The target was an MnmC-like methyltransferase domain-containing protein.

Target sequence: MLRKIQTADKSESYHNDEVGESYHSHTGAVEEALKKYAIPCKIAEKAASGKVRILDMFFGMGYNSAMAIDTALKANPRCVIEVIGVENDPEIIRKIQEVNPSITFFTHYKRLTPESLSFTEGNVTVTVLLGDAKEVVKELQGEFDAIFFDPFSPKTAPDMWTHKMFSHMYRVLHSKGVLATYSCARVGRENMSKAGLLYDDGPIVGRRGPGTVASKWV

Starting minibinder sequence: SKLEELKKLHEEVLKLLEENGEKGKEHIKVAKADMETVIKFVQQGVDVTEIIEALMEKQKARKKVFEGTASKEELKKAGDKYNRLVLEQEEKQ

Predicted starting complex, target first:
Amino acid sequence: MLRKIQTADKSESYHNDEVGESYHSHTGAVEEALKKYAIPCKIAEKAASGKVRILDMFFGMGYNSAMAIDTALKANPRCVIEVIGVENDPEIIRKIQEVNPSITFFTHYKRLTPESLSFTEGNVTVTVLLGDAKEVVKELQGEFDAIFFDPFSPKTAPDMWTHKMFSHMYRVLHSKGVLATYSCARVGRENMSKAGLLYDDGPIVGRRGPGTVASKWV
Amino acid sequence: SKLEELKKLHEEVLKLLEENGEKGKEHIKVAKADMETVIKFVQQGVDVTEIIEALMEKQKARKKVFEGTASKEELKKAGDKYNRLVLEQEEKQ
Repeated sequence: MLRKIQTADKSESYHNDEVGESYHSHTGAVEEALKKYAIPCKIAEKAASGKVRILDMFFGMGYNSAMAIDTALKANPRCVIEVIGVENDPEIIRKIQEVNPSITFFTHYKRLTPESLSFTEGNVTVTVLLGDAKEVVKELQGEFDAIFFDPFSPKTAPDMWTHKMFSHMYRVLHSKGVLATYSCARVGRENMSKAGLLYDDGPIVGRRGPGTVASKWV
Repeated sequence: SKLEELKKLHEEVLKLLEENGEKGKEHIKVAKADMETVIKFVQQGVDVTEIIEALMEKQKARKKVFEGTASKEELKKAGDKYNRLVLEQEEKQ
């Protein structure tokens, strides 16, 4: 059962009663999309080169990638952007219709439904892959400039924070790409290292401790 | 044996990385995790011949990068090969 909630920046989100967690932190869903994901992944800088490919792991309602699209287009209106989202719950996709975050590009995300999981708007293509993340990652092709890694917490969803999951993230991360996540949990970071990812502290935004950024490069 | 060769190279690489301060710090974590992974596969009875060879190439490339005699791309190539082999093994299990 998904229950609508409001985060501290007045953006709307949902709580999943079966999992016992919300899709966004208490602090602010839009603030986190910008400060925990778009900025640490250097989306504005990458957009200046003219093309950016984003993997939005655990898509939810797409706040992370929608904010990244806004960030990229502000830096370069001609940037070619491809977003691949991964999500297992069609009902959170339906909830896109019921929220209105302060993200300009989000109006186009209203085209997404469980029955229509892809659209193109100008230079931007968004595709959502519905399925179990552990299986969908096996089929991912090519390399991503940014990976937004936003599952439920390691306590709640430990099978999303495994060595195997991060090995797939390593596989699809571009050599100059960045993975960002909200969590600094030890088990996740240890599994990043086992997968060959080099991690560091991300920014502190409304949660105890920093998030994590990871890359293939020193 | 190849495992003993790998252990010796591992210790050499760790010493080099320790001398490189903050830049070496995260590489130490990865190198230790890689060795733990190989030891786990050995304990499980996995044929680690190809995996050990790939990890030795990765560690040799890391050593050369920190010594200034190889490019970061050489380390990336070796790391990608090692990670592919490990992932293939993990998917069988």

All structures and binding effects described here were predicted by computation, and none were measured.

## Mutant 1: p.Glu91Leu

The p.Glu91Leu mutation removed a glutamate on binder helix 4 that formed a salt bridge with the target's Lys138, hydrogen-bonded to His168 and lay against Lys164. The predicted effect was strongly negative, so the starting design remained the parent sequence. The mutant could not be placed reliably on the target, probably because leucine supplies neither charge nor side-chain hydrogen bonds.

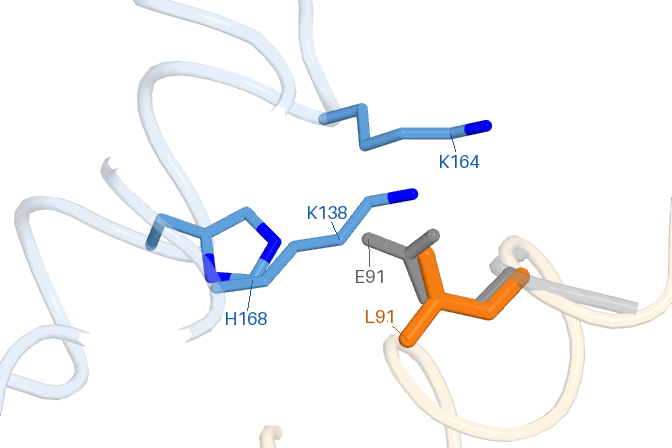
Close-up of p.Glu91Leu overlaid on the parent pose, with the old side chain gray, the new one orange, and target Lys138, Lys164 and His168 blue. Throughout, dashed lines are the polar contacts of just the one model drawn; only those that persist from model to model count as bonds in the text.

## Mutant 2: p.Val30Ala and p.Asp80Lys

On binder helix 2, p.Val30Ala shortened a side chain resting on target Gly196 and Leu198. On helix 4, p.Asp80Lys replaced an aspartate that hydrogen-bonded to target Tyr170 and paired with Lys216. The mutant scored far below the parent sequence and was dropped. No dependable binding mode emerged. Lost nonpolar contact or repulsion from Lys216 could each have been responsible.

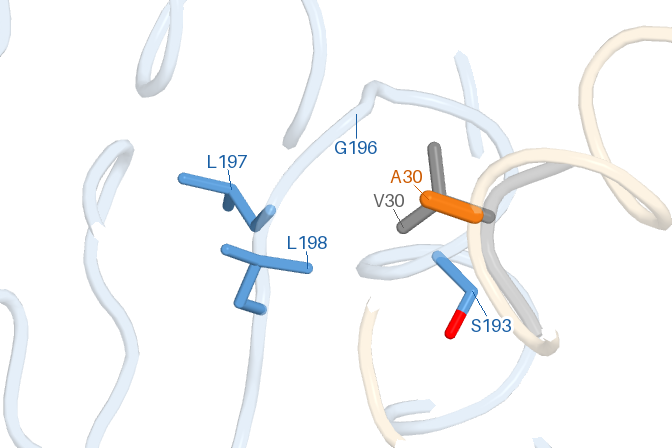
p.Val30Ala overlaid on the parent pose, near target Gly196 and Leu198.

## Mutant 3: p.Glu90His

With p.Glu90His, a histidine replaced the helix 4 glutamate that leaned on target His163. The change was predicted to be very damaging and was not kept. The modelled complex was too uncertain to show why.

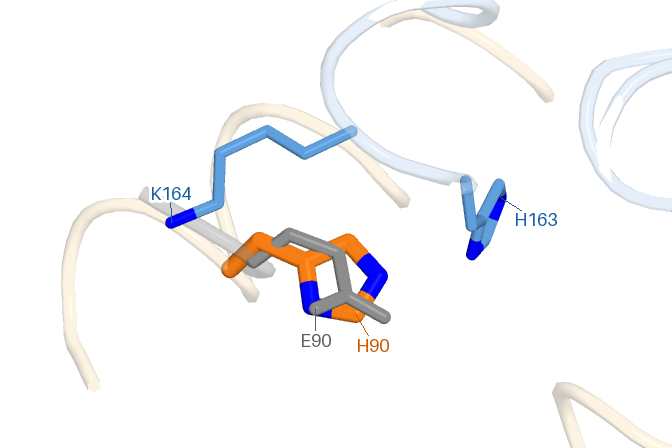
p.Glu90His overlaid on the parent pose, beside target His163 and Lys164.

## Mutant 4: p.Asp80Leu

The p.Asp80Leu mutation put a nonpolar side chain where the binder had bonded to target Tyr170 and Lys216. The modelled interaction got much weaker, and aspartate stayed. No trustworthy pose was found, but with no other mutation involved, the result suggested that this site favored aspartate's polar chemistry.

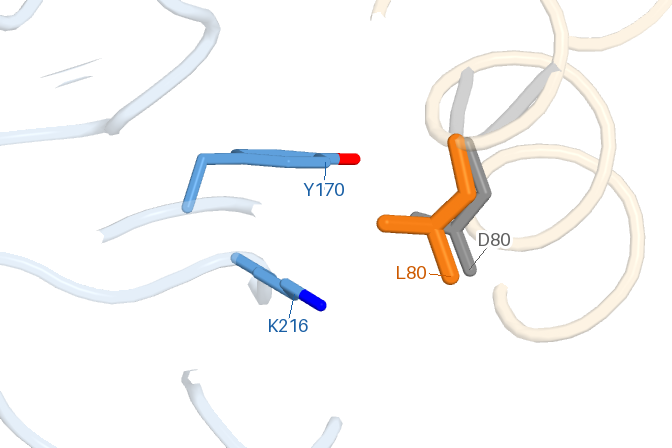
p.Asp80Leu overlaid on the parent pose, with target Tyr170 and Lys216.

## Mutant 5: p.Glu90Lys

In p.Glu90Lys, the binder residue touching target His163 switched from negative to positive. This was expected to hurt badly, and the parent sequence stood. The mutant had no reliable placement. Repulsion from nearby target Lys164 was plausible, though it would not readily explain why the usually neutral histidine also fared poorly.

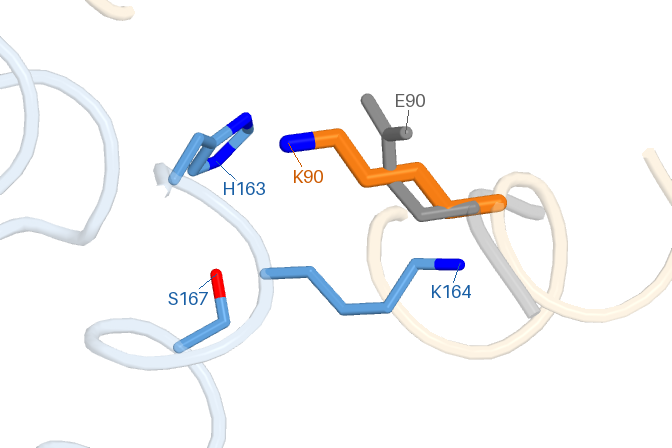
p.Glu90Lys overlaid on the parent pose, near target His163, Lys164 and Ser167.

## Mutant 6: p.Val30His

The p.Val30His mutation introduced a ring where valine met target Gly196 and Leu198. It scored far below the parent sequence and was set aside. Its contacts were uncertain, but a larger, more polar residue probably fitted poorly so close to the target's backbone and a leucine side chain.

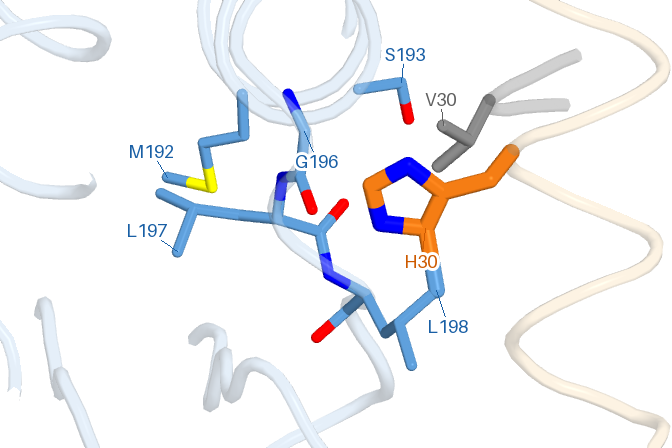
p.Val30His with target Ser193, Gly196 and Leu198.

## Mutant 7: p.Glu26Ser and p.Leu87Met

On helix 2, p.Glu26Ser trimmed a residue touching target Leu198, while p.Leu87Met changed the helix 4 contact with target Ser167 and His168. The predicted effect was strongly positive, and this mutant became the parent sequence.

Binder Ser26 still touched Leu198 and added a hydrogen bond to the backbone of target Tyr199, whereas Met87 kept only Ser167. Elsewhere, binder Glu73 and Glu90 gained hydrogen bonds to target Ser175 and His163, respectively, and binder Lys76 paired with target Glu143, although some contact with target Tyr170 was lost. The binder may have settled differently, and neither mutation could be credited alone.

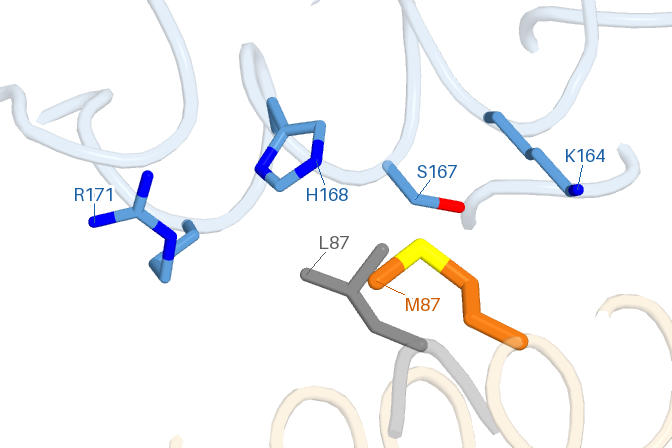
p.Leu87Met among target Lys164, Ser167, His168 and Arg171.

## Mutant 8: p.Lys23Met and p.Lys72Trp

Here p.Lys23Met and p.Lys72Trp replaced lysines lying against target Val218 and Trp217, respectively. The modelled interaction got weaker, so both lysines stayed. Binder Trp72 still met Trp217, but Met23 only grazed that target loop, and binder Ser26 lost its hydrogen bond. Greasier side chains apparently did not make a closer fit.

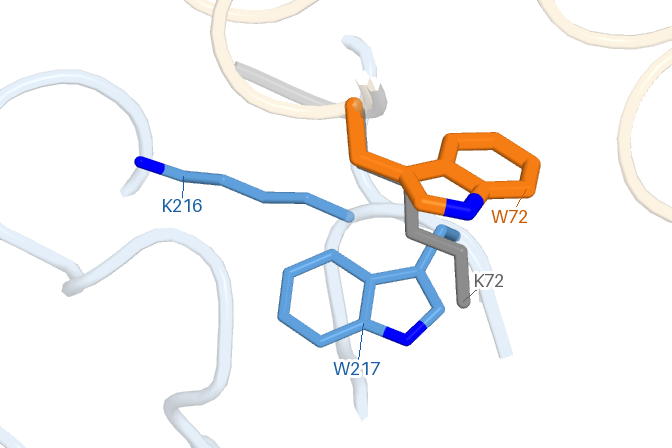
p.Lys72Trp beside target Lys216 and Trp217.

## Mutant 9: p.His27Tyr and p.Val86Asn

The p.His27Tyr mutation enlarged a helix 2 ring resting on target Leu198, and p.Val86Asn changed a helix 4 residue that just brushed target His163. The pair was predicted to be damaging and was discarded. Binder Tyr27 additionally reached target Trp217, Asn86 stayed peripheral, and binder Glu73 lost its bond to target Ser175. The mixed gains and losses gave no clear explanation.

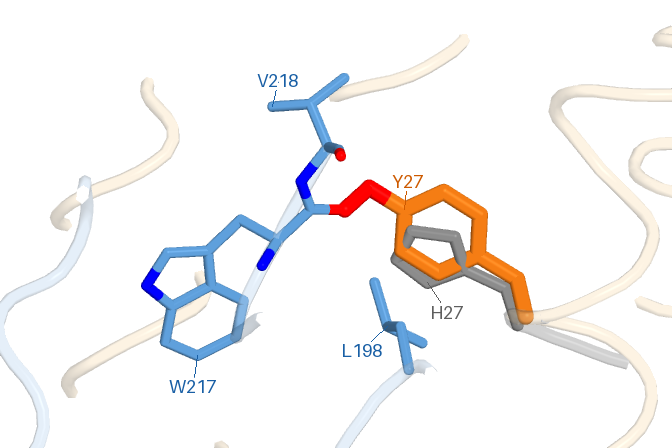
p.His27Tyr with target Leu198, Trp217 and Val218.

## Mutant 10: p.Lys23Phe and p.Val86Ser

This mutant combined p.Lys23Phe, at the contact with target Val218, and p.Val86Ser, on the fringe of target His163. It scored far below the parent sequence, which was retained. Binder Phe23 still touched Val218, but Ser86 had no lasting partner, and binder Ser26, Val30 and Glu73 each lost an interaction. Either mutation might have shifted the helices, for instance through serine's weaker packing within the binder.

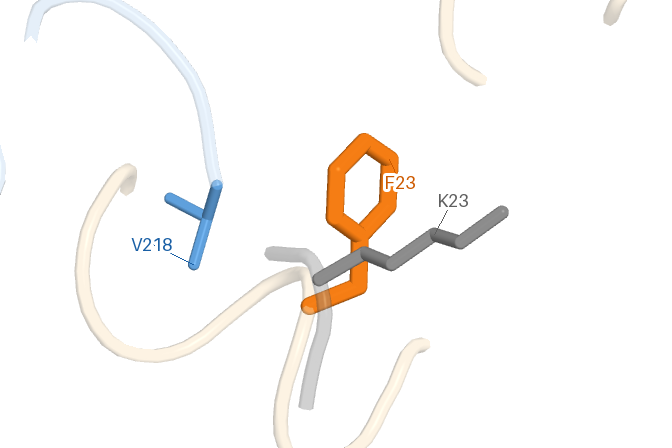
p.Lys23Phe next to target Val218.

## Mutant 11: p.Ala33Leu and p.Gly79Asp

Both mutations enlarged small residues: p.Ala33Leu on helix 2, against target Ser193 and Lys194, and p.Gly79Asp on helix 4, in glancing contact with target Tyr170. Together they were expected to hurt severely, and neither was kept. The binder could not be positioned with confidence, perhaps because one or both sites lacked room.

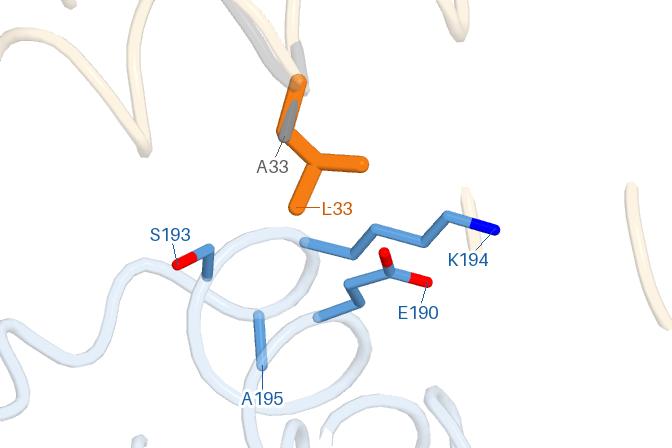
p.Ala33Leu overlaid on the parent pose, near target Ser193 and Lys194.

## Mutant 12: p.Glu90His

This time p.Glu90His was made in the parent sequence carrying Ser26 and Met87, where the glutamate hydrogen-bonded to target His163. The predicted effect was negative, and glutamate stayed. Histidine hardly touched His163, and binder Ser26 lost its bond to target Tyr199. The rigid ring seemed to replace neither glutamate's hydrogen bond nor its close approach.

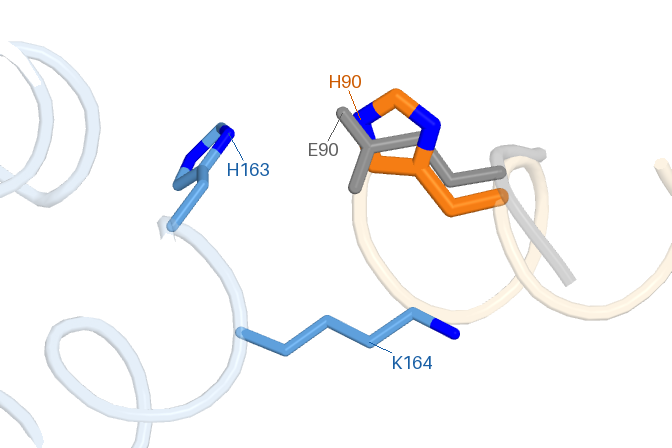
p.Glu90His beside target His163 and Lys164.

## Mutant 13: p.Met87Arg

The p.Met87Arg mutation placed a positive charge at the binder's contact with target Ser167. The modelled interaction got far weaker, and the mutant was dropped. No convincing complex formed, but with target Lys164 and Arg171 flanking the site, charge repulsion was a likely cause.

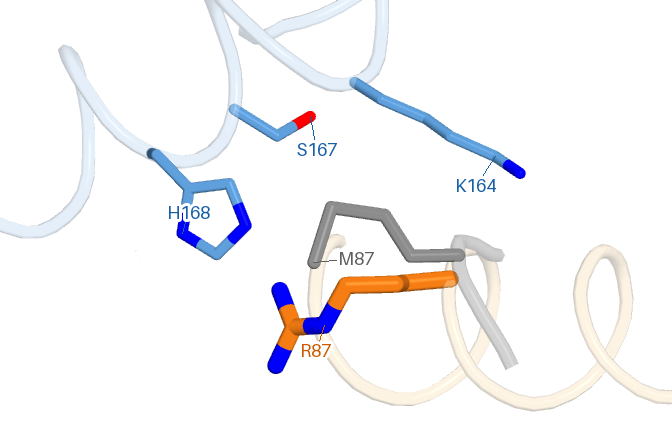
p.Met87Arg with target Lys164, Ser167 and His168.

## Mutant 14: p.Glu90Leu

With p.Glu90Leu, a nonpolar side chain replaced the glutamate bonded to target His163. It was predicted to be highly advantageous and entered the parent sequence.

Binder Leu90 nestled against target His163 and Lys164, with a backbone hydrogen bond to the latter, while binder Asp80 and Asn83 gained hydrogen bonds to target Tyr170. Leucine probably covered the His163 ring and the hydrocarbon stem of Lys164 better than glutamate, histidine or lysine could. The polar links that binder Ser26, Glu73 and Lys76 had gained in mutant 7 disappeared, so they were apparently dispensable.

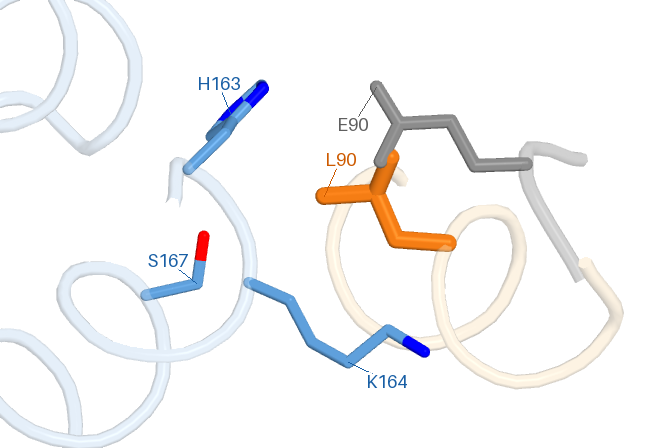
p.Glu90Leu near target His163, Lys164 and Ser167.

## Mutant 15: p.Met87Leu

The p.Met87Leu mutation restored leucine where methionine now touched target Ser167, His168 and Arg171. It scored above the parent sequence and was kept. The partners were unchanged, so the contacts did not explain the gain, though the less flexible leucine may have been easier to hold in place. The result hinted that p.Glu26Ser had driven the gain in mutant 7, although the backgrounds differed.

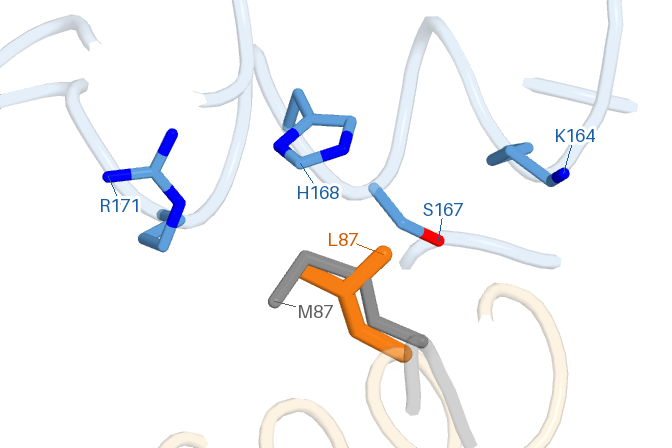
p.Met87Leu among target Lys164, Ser167, His168 and Arg171.

## What the predictions favored

Mutant 15 was the best overall. It scored far above the starting design and differed from it only by p.Glu26Ser and p.Glu90Leu.

Final sequence: SKLEELKKLHEEVLKLLEENGEKGKSHIKVAKADMETVIKFVQQGVDVTEIIEALMEKQKARKKVFEGTASKEELKKAGDKYNRLVLEQLEKQ

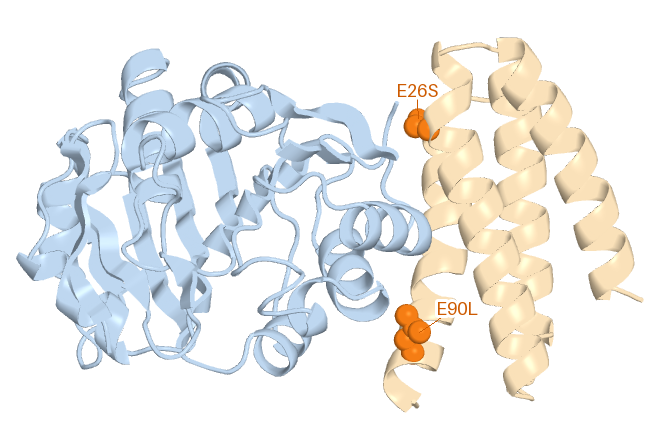
The final complex, with the target pale blue, the binder pale orange, and the side chains changed by p.Glu26Ser and p.Glu90Leu as orange spheres.

On binder helix 4, the predictions favored leucines at 87 and 90 against the target helix bearing His163 to Arg171, with polar anchors on either side. Binder Glu91 engaged target Lys138 and His168, while binder Asp80 and the untested Asn83 hydrogen-bonded to target Tyr170.

On helix 2, they favored compact residues along target Ser193 to Tyr199: valine at 30 and, on evidence from paired mutations only, serine at 26 and alanine at 33.

The choices predicted to be worth avoiding were leucine at the acidic anchors 80 and 91, positive charge at 87 or 90, and histidine at 30 or 90. Mutants with larger aromatics facing target Trp217 and Val218 also scored lower, though each carried a second mutation.